Q: The target is a plasmid stabilization protein from Asticcacaulis, possibly just one domain of it.

Target sequence: MRLIFATAARDDLRSIGEYIAEDNPTRAITFVAELVTAAKALIIAPYAFALMPRYERSGIRRKPYKRYVIFYRVEDNKIVVIHILNSAQDHEALLLPDT

Starting binder: QYFLFKLLVSADKKGKAKATLIAEDGTEKTAKISYKEYKDLKKILKSKEFQDKFQVVEKDGYFYLGFPNDAEVEDDNGNPALPIPPVKAGKINN

Predicted starting complex, target first:
């Protein structure tokens, strides 16, 4: 089982780090490392976290970590982290465009 | 930039330290840190546990943080994205 970051999730990690670095560059690095650690822990229990409510057919699961949510899908022999978003954001608009 | 972060960490002889994170657009974010924080950050950047999550390249006083394997980041088509470009690429690939 491999853990993969989509390019959007990689960009999310960068944006989160840049946001935190406005006030605390040291914490930006350590917190991004915490998020990566939390994502890598999914390998141990890929199905441990619930499917996105009302959008279960998308296969997208939600792992909370502090004020963020790790959105991921389990695929053949890999876990794909799709996005890492602040809990206050409108996740549906970012993950599932209007249709 | 080719990396998640470009980081400059320094301390003077009196134990005053700072960390500068350099954003993709070149914008710098600097904070003063304690000497203990400086030592802890340098220890983290060189640790095996951290380098299992990030590739860390030290060059010209900077730390460059990226993913350690090009297969760990994929584009929308499922192909490996470039995690860390070559140090000397020509136009795009030198």
């Amino acid at each position: 089982m491999r853990l993969i970051f989509a390019t959007a999730a990689r960009d999310d990690l960068r944006s989160i780090g840049e946001y935190i670095a406005e006030d605390n560059p040291t914490r930006a690095i350590t917190f991004v490392a915490e998020l990566v650690t939390a994502a890598k822990a999914l390998i141990i229990a890929p199905y441990a976290f619930a499917l996105m409510p009302r959008y279960e057919r998308s296969g997208i699961r939600r792992k909370p970590y502090k004020r963020y949510v790790i959105f991921y899908r389990v695929e053949d022999n890999k876990i794909v982290v799709i996005h890492i978003l602040n809990s206050a954001q409108d996740h549906e608009a970012l993950l599932l465009p209007d249709t | 930039q080719y990396f998640l972060f470009k980081l400059l960490v320094s301390a003077d002889k009196k134990g005053k330290a700072k960390a500068t994170l350099i954003a993709e657009d070149g914008t710098e974010k600097t904070a003063k840190i304690s000497y203990k924080e400086y030592k802890d950050l340098k220890k983290i950047l060189k640790s095996k546990e951290f380098q299992d999550k990030f590739q860390v390249v030290e060059k010209d006083g900077y730390f460059y943080l990226g993913f350690p394997n090009d297969a760990e980041v994929e584009d929308d088509n499922g192909n490996p994205a470039l995690p860390i470009p070559p140090v000397k690429a020509g136009k795009i690939n030198n």

A: All structures and effects here come from prediction, and none has been confirmed by experiment.

Q: What's the predicted binding outcome of the binder mutant D40E/A71V/A81R?

A: A large improvement. In a binder loop, A71 only grazes the target, whereas valine settles against target L3, F5 and K40. Neither E40 nor R81 makes a lasting contact, so the added hydrophobic packing is the likeliest cause, though it isn't isolated. This becomes the parent sequence, on which further mutants are built.

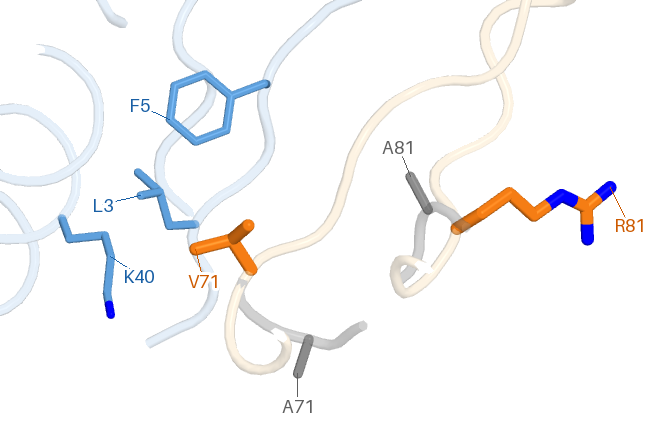
A71V and A81R with target L3, F5 and K40, the old binder laid onto the new pose; old side chains are gray, new ones orange and target residues blue. Each close-up shows one of several predicted models, with close polar atoms joined by dashes; some don't hold up in repeat predictions, and the text doesn't count them.

Q: Is binding expected to get worse or better with L21T/F54M/E74L?

A: Better, most likely. On the binder strand that pairs with the target, L74 gives up glutamate's hydrogen bonds to target T7 but lies against I4 and A6, keeping the backbone pairing with F5. Leucine plausibly suits that nonpolar patch. Binder T21 still meets target A21, and M54 still covers target A33 and V36. All three mutations join the parent sequence.

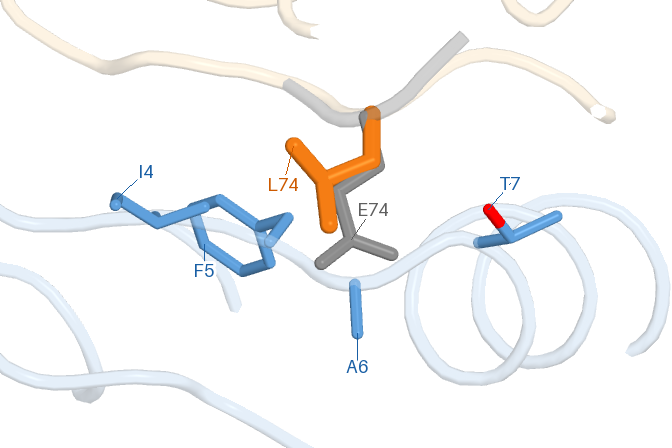
E74L with target I4, F5, A6 and T7.

Q: Is E37I/I44V/F50M predicted to harm or help the complex?

A: To harm it, badly. All three sit in binder helices. Isoleucine can't make E37's hydrogen bond to target T26, and the shorter V44 only brushes target T30. M50 still reaches target I29 and A33, but without an aromatic ring. Any of these could contribute, and none is kept.

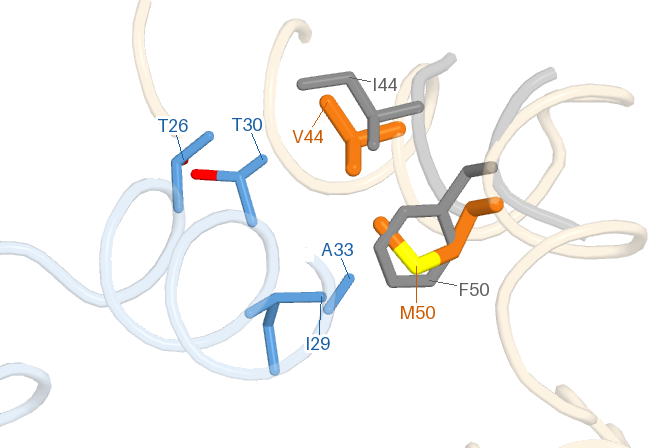
F50M and I44V with target T26, I29, T30 and A33.

Q: Does F5Y/I33L/L65F weaken or strengthen predicted binding?

A: Neither; it's steady. In the binder's sheet, F5 spans target R14, G17, E18 and V32, while tyrosine keeps only G17. Binder F65 adds target V32 to its I29 contact, perhaps compensating, and L33 stays on target P25. The parent sequence stands.

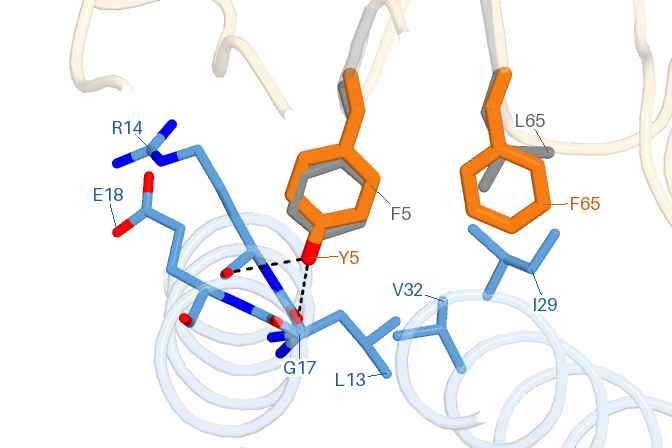
F5Y and L65F with target L13, R14, G17, E18, I29 and V32.

Q: What's the modelled outcome of A19T/E24N/L41F?

A: No meaningful shift, so these aren't adopted. The larger F41 extends the binder helix's contact from target T26 and I29 to P25. Binder T19 touches P25 as alanine does, and loop position 24 stays peripheral. The salt bridge from binder D76 to target R10 disappears with no evident net cost.

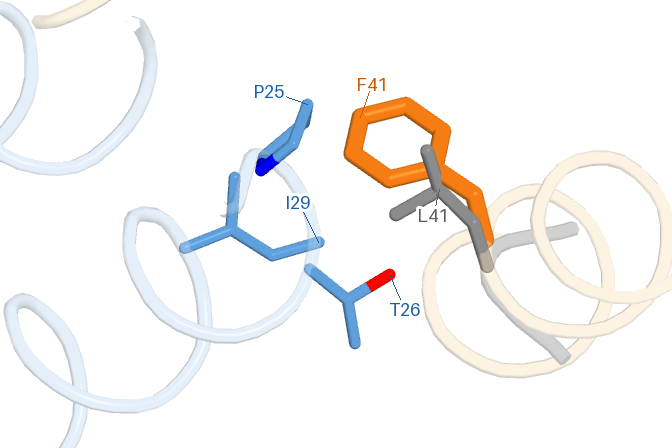
L41F with target P25, T26 and I29.

Q: With A31I/F50M/L65E, does predicted binding get worse or better?

A: Worse, most likely. Binder I31 reaches beyond target P25 to E22 and D23, but M50 loses target I29, as does binder L41. E65 also puts a carboxylate against that isoleucine, where leucine offers a hydrophobic partner. Poorer burial of I29 is a reasonable explanation. The parent sequence stays.

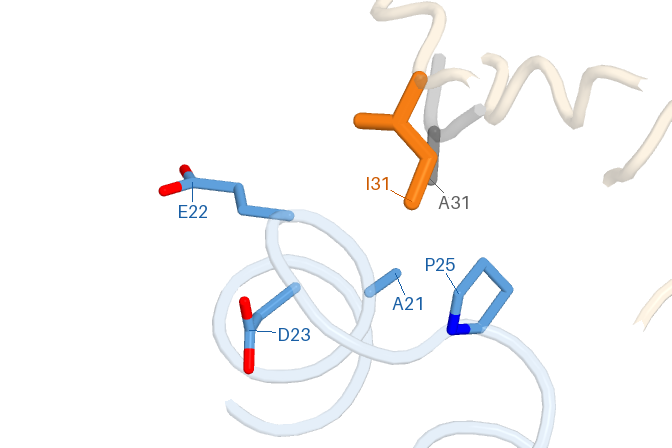
A31I with target A21, E22, D23 and P25.

Q: Is K29R/A31L/K53P harmful or helpful in the prediction?

A: Very harmful, so it is dropped. Binder K29, on a strand, forms a salt bridge with target E22; arginine touches E22 without forming it, despite having the same charge. Nearby, L31 adds bulk against target D23 and P25. Binder position 53 hardly engages the target either way, but proline could disturb its helix.

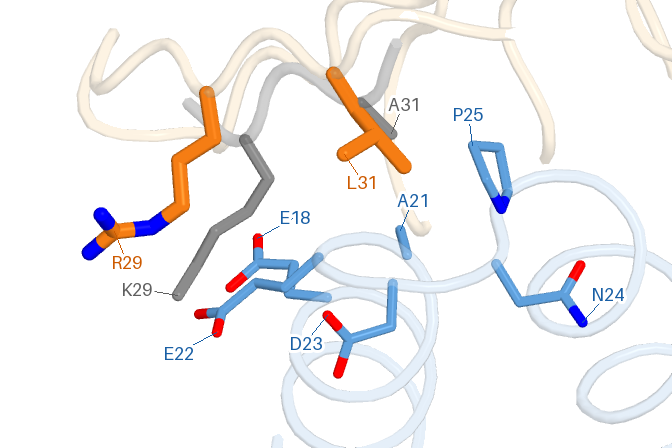
A31L and K29R with target E18, A21, E22, D23, N24 and P25.

Q: Is E24Q/D25E/E72A expected to weaken or strengthen binding?

A: Neither, and the parent sequence is unchanged. In a binder loop, E25 loses aspartate's salt bridge to target R14 but escapes the like charge of target E18, while Q24 gains a hydrogen bond to R14. Binder A72 gives up a salt bridge to target R2 yet retains its backbone hydrogen bonds with target L3 and F5. The strand pairing may matter more than that side chain.

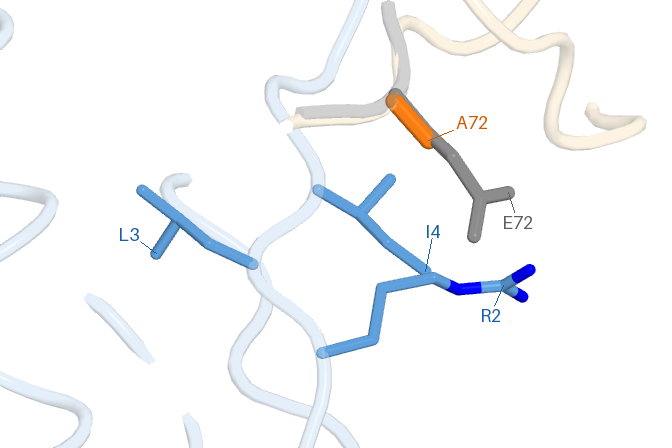
E72A with target R2, L3 and I4.

Q: What outcome is computed for D52K/R81I/P83S?

A: No real change. Binder positions 52 and 83 have no persistent target contact before or after. In a binder loop, I81 removes a positive charge near target R10 but only skims that residue, with no apparent benefit. None is carried forward.

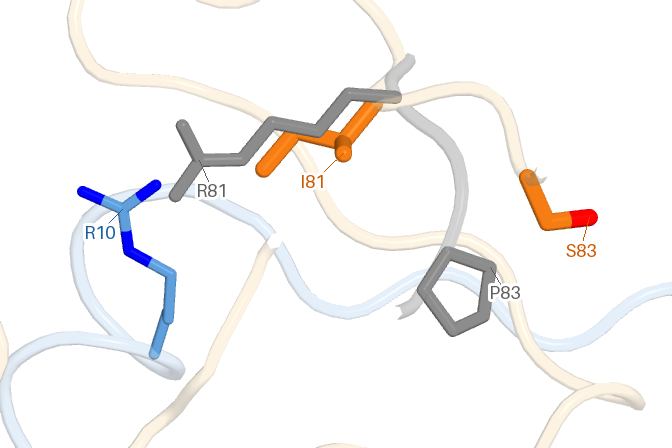
R81I and P83S with target R10.

Q: Should we expect worse or better binding from K29H/L45I/D70E?

A: Much worse, most likely. Binder H29 touches target E18, A21 and E22, but this shorter, largely uncharged side chain makes no salt bridge to E22. In the binder helix, I45 loses leucine's contact with target I29. Binder E70 preserves the salt bridge to target K40, making the other two mutations likelier causes. The parent sequence remains.

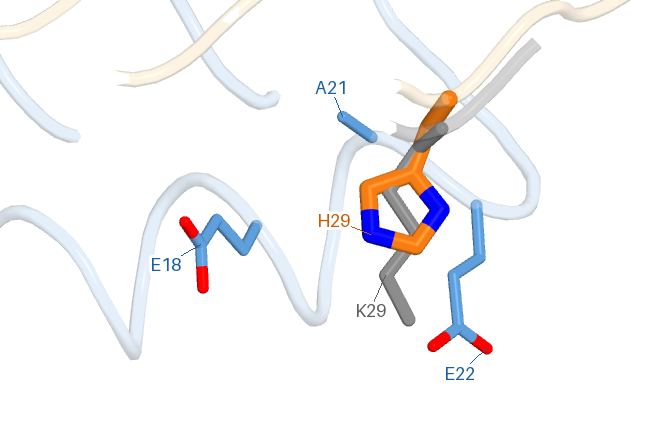
K29H with target E18, A21 and E22.

Q: Does the model find F67L/P68E/L74Q harmful or helpful?

A: Harmful. The binder's loop residue F67 bridges target F5, R10, L13 and V36, whereas leucine reaches only F5 and V36. Binder Q74 loses both the packing against target I4 and A6 and the backbone pairing with F5. Binder E68 trades target V36 for a salt bridge to K40, which apparently can't make up the difference. The mutant is set aside.

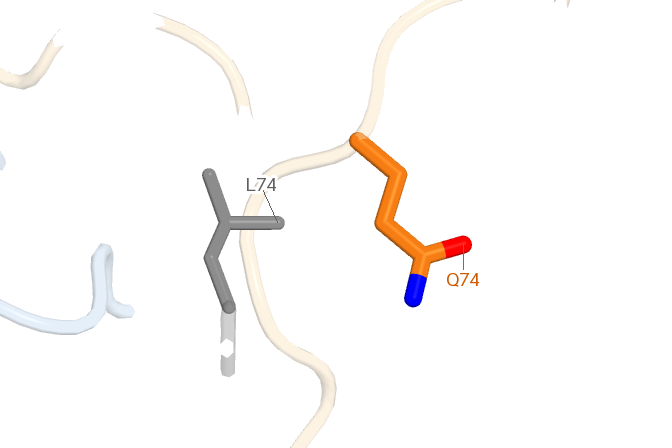
L74Q, with the old binder laid onto the new pose and no target residue near enough to draw.

Q: Does V71F/E72M/L74W weaken or strengthen modelled binding?

A: It weakens it. The binder shifts position, and none of the new residues holds a stable contact. The backbone pairing with target L3 and F5 is gone, along with the salt bridge from binder D70 to target K40. The large aromatics may not fit along this strand edge. The parent sequence is retained.

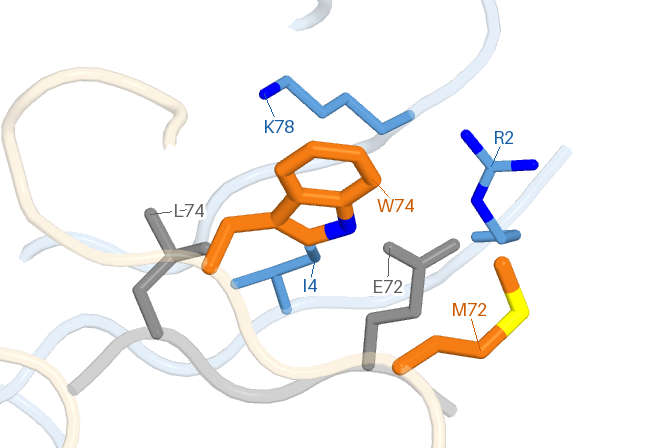
L74W and E72M with target R2, I4 and K78, the old binder laid onto the new pose.

Q: What's the predicted outcome of L7V/A23D/K53R?

A: A reduction, so these are left behind. In the binder's sheet, V7 still touches target I29, and D23 gains a salt bridge to target R14 but sits near the negative E18. Binder R53 only skirts the target helix. Binder L41 also loses target I29, but the contacts don't single out a cause.

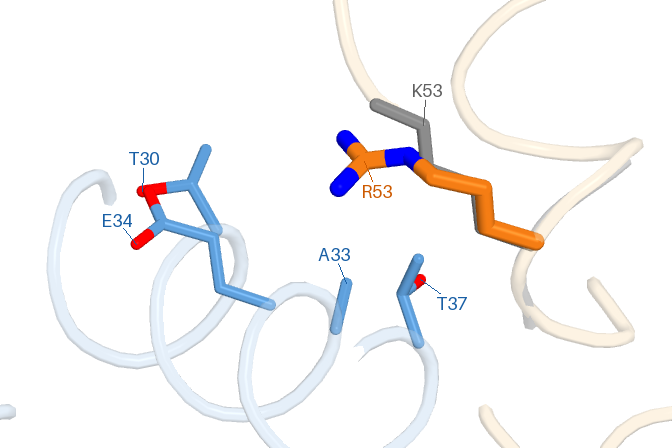
K53R with target T30, A33, E34 and T37.

Q: Is predicted binding worse or better with P68F/L74H/D76W?

A: Worse, most likely. Binder F68 loses proline's contact with target V36. H74 keeps the backbone pairing and target I4 but leaves A6, and W76 exchanges the salt bridge to target R10 for contact with I82. That bridge also vanishes in neutral mutants, so the lost packing, including binder V71 against target L3, seems more important. The parent sequence holds.

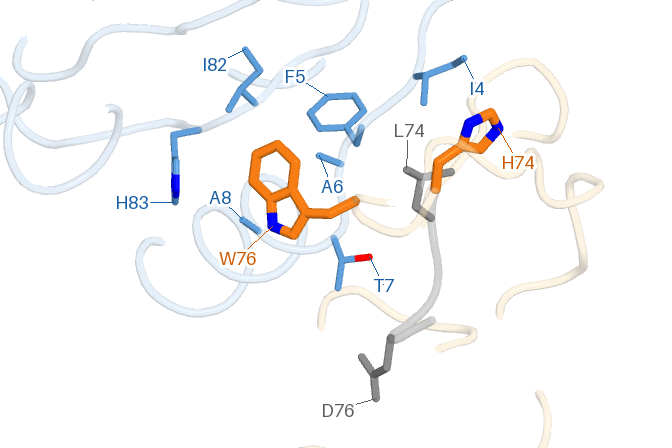
L74H and D76W with target I4, F5, A6, T7, A8, I82 and H83.

Q: Is K29Q/L45Q/V71A expected to be harmful or helpful?

A: Severely harmful, and it isn't kept. The binder can't be placed reliably, so its new contacts are unknown. The mutations remove the charge that pairs with target E22, the leucine against target I29 and the valine against target L3, F5 and K40. Weakening these separate patches together may be too much.

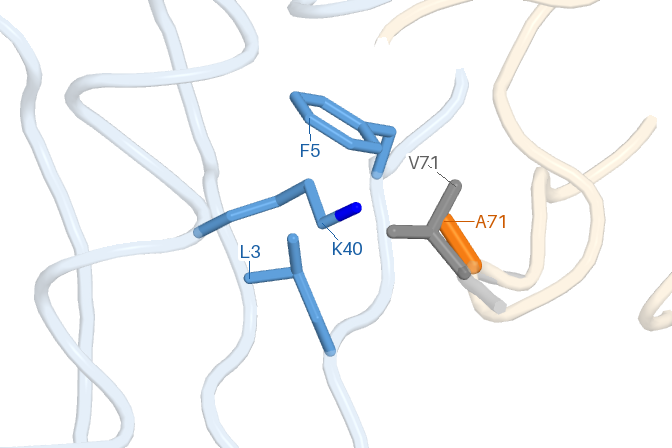
V71A with target L3, F5 and K40.

Q: Does A23E/I44V/F50Y weaken or strengthen binding in the model?

A: Neither; it holds level, as does the parent sequence. Binder Y50 keeps an aromatic ring against target I29 and A33 and adds a hydrogen bond to I29's backbone. Binder V44 moves from target T30 to I29, and E23 lies by the like-charged target E18. Since I44V is tolerated here, it probably doesn't explain the drop with E37I/I44V/F50M by itself.

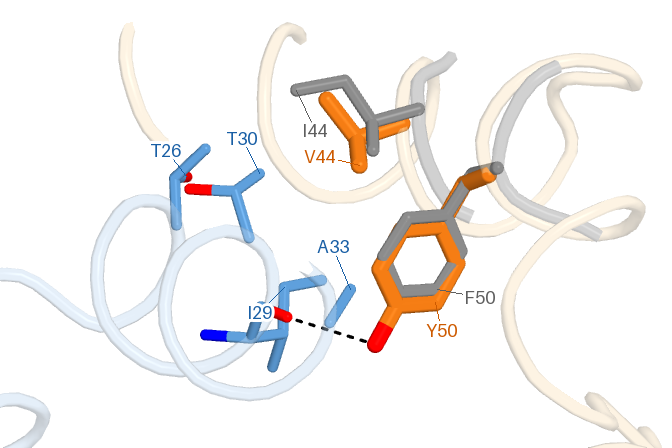
F50Y and I44V with target T26, I29, T30 and A33.

Q: Which design comes out best overall?

A: The one carrying L21T/D40E/F54M/A71V/E74L/A81R. It is predicted to bind far better than the start, with a confidently modelled interface.

Its sequence: QYFLFKLLVSADKKGKAKATTIAEDGTEKTAKISYKEYKELKKILKSKEFQDKMQVVEKDGYFYLGFPNDVEVLDDNGNPRLPIPPVKAGKINN

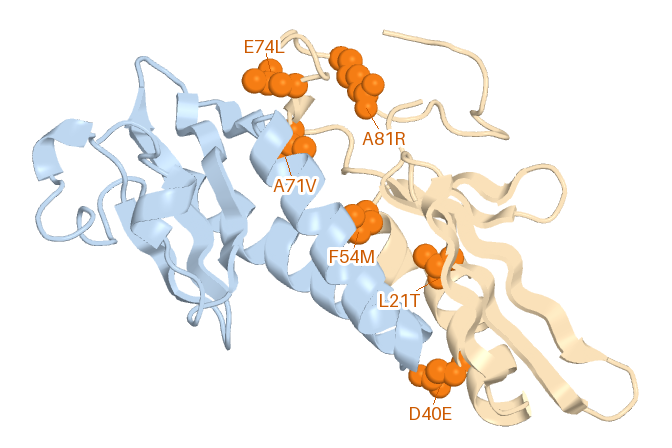
The whole final complex, with the target pale blue, the binder pale orange and side chains that differ from the start as orange spheres.

Q: What does this target want from a binder?

A: Mutations come in groups, so each position's role is an inference. The predictions favor backbone pairing between binder residues 72 and 74 and the target strand at L3 and F5, supported by moderately sized hydrophobic side chains: valine at 71 and leucine at 74. Alongside, binder F67 covers target F5, R10, L13 and V36, and P68 also meets V36.

On the target helices, they favor a hydrophobic surround for I29, supplied by binder L7, L41, L45, L65 and an aromatic at 50. They also favor binder K29 paired with target E22, a small residue at binder 31 against target P25, and possibly binder E37 bonded to target T26. Salt bridges to target R2, R10 and R14 look more expendable.

The changes to avoid, going by the mutants predicted to bind worse, are replacing binder K29, even with arginine, enlarging A31, putting methionine at 50, introducing polar side chains at 45 or 65, and crowding 71 and 74 with aromatic rings.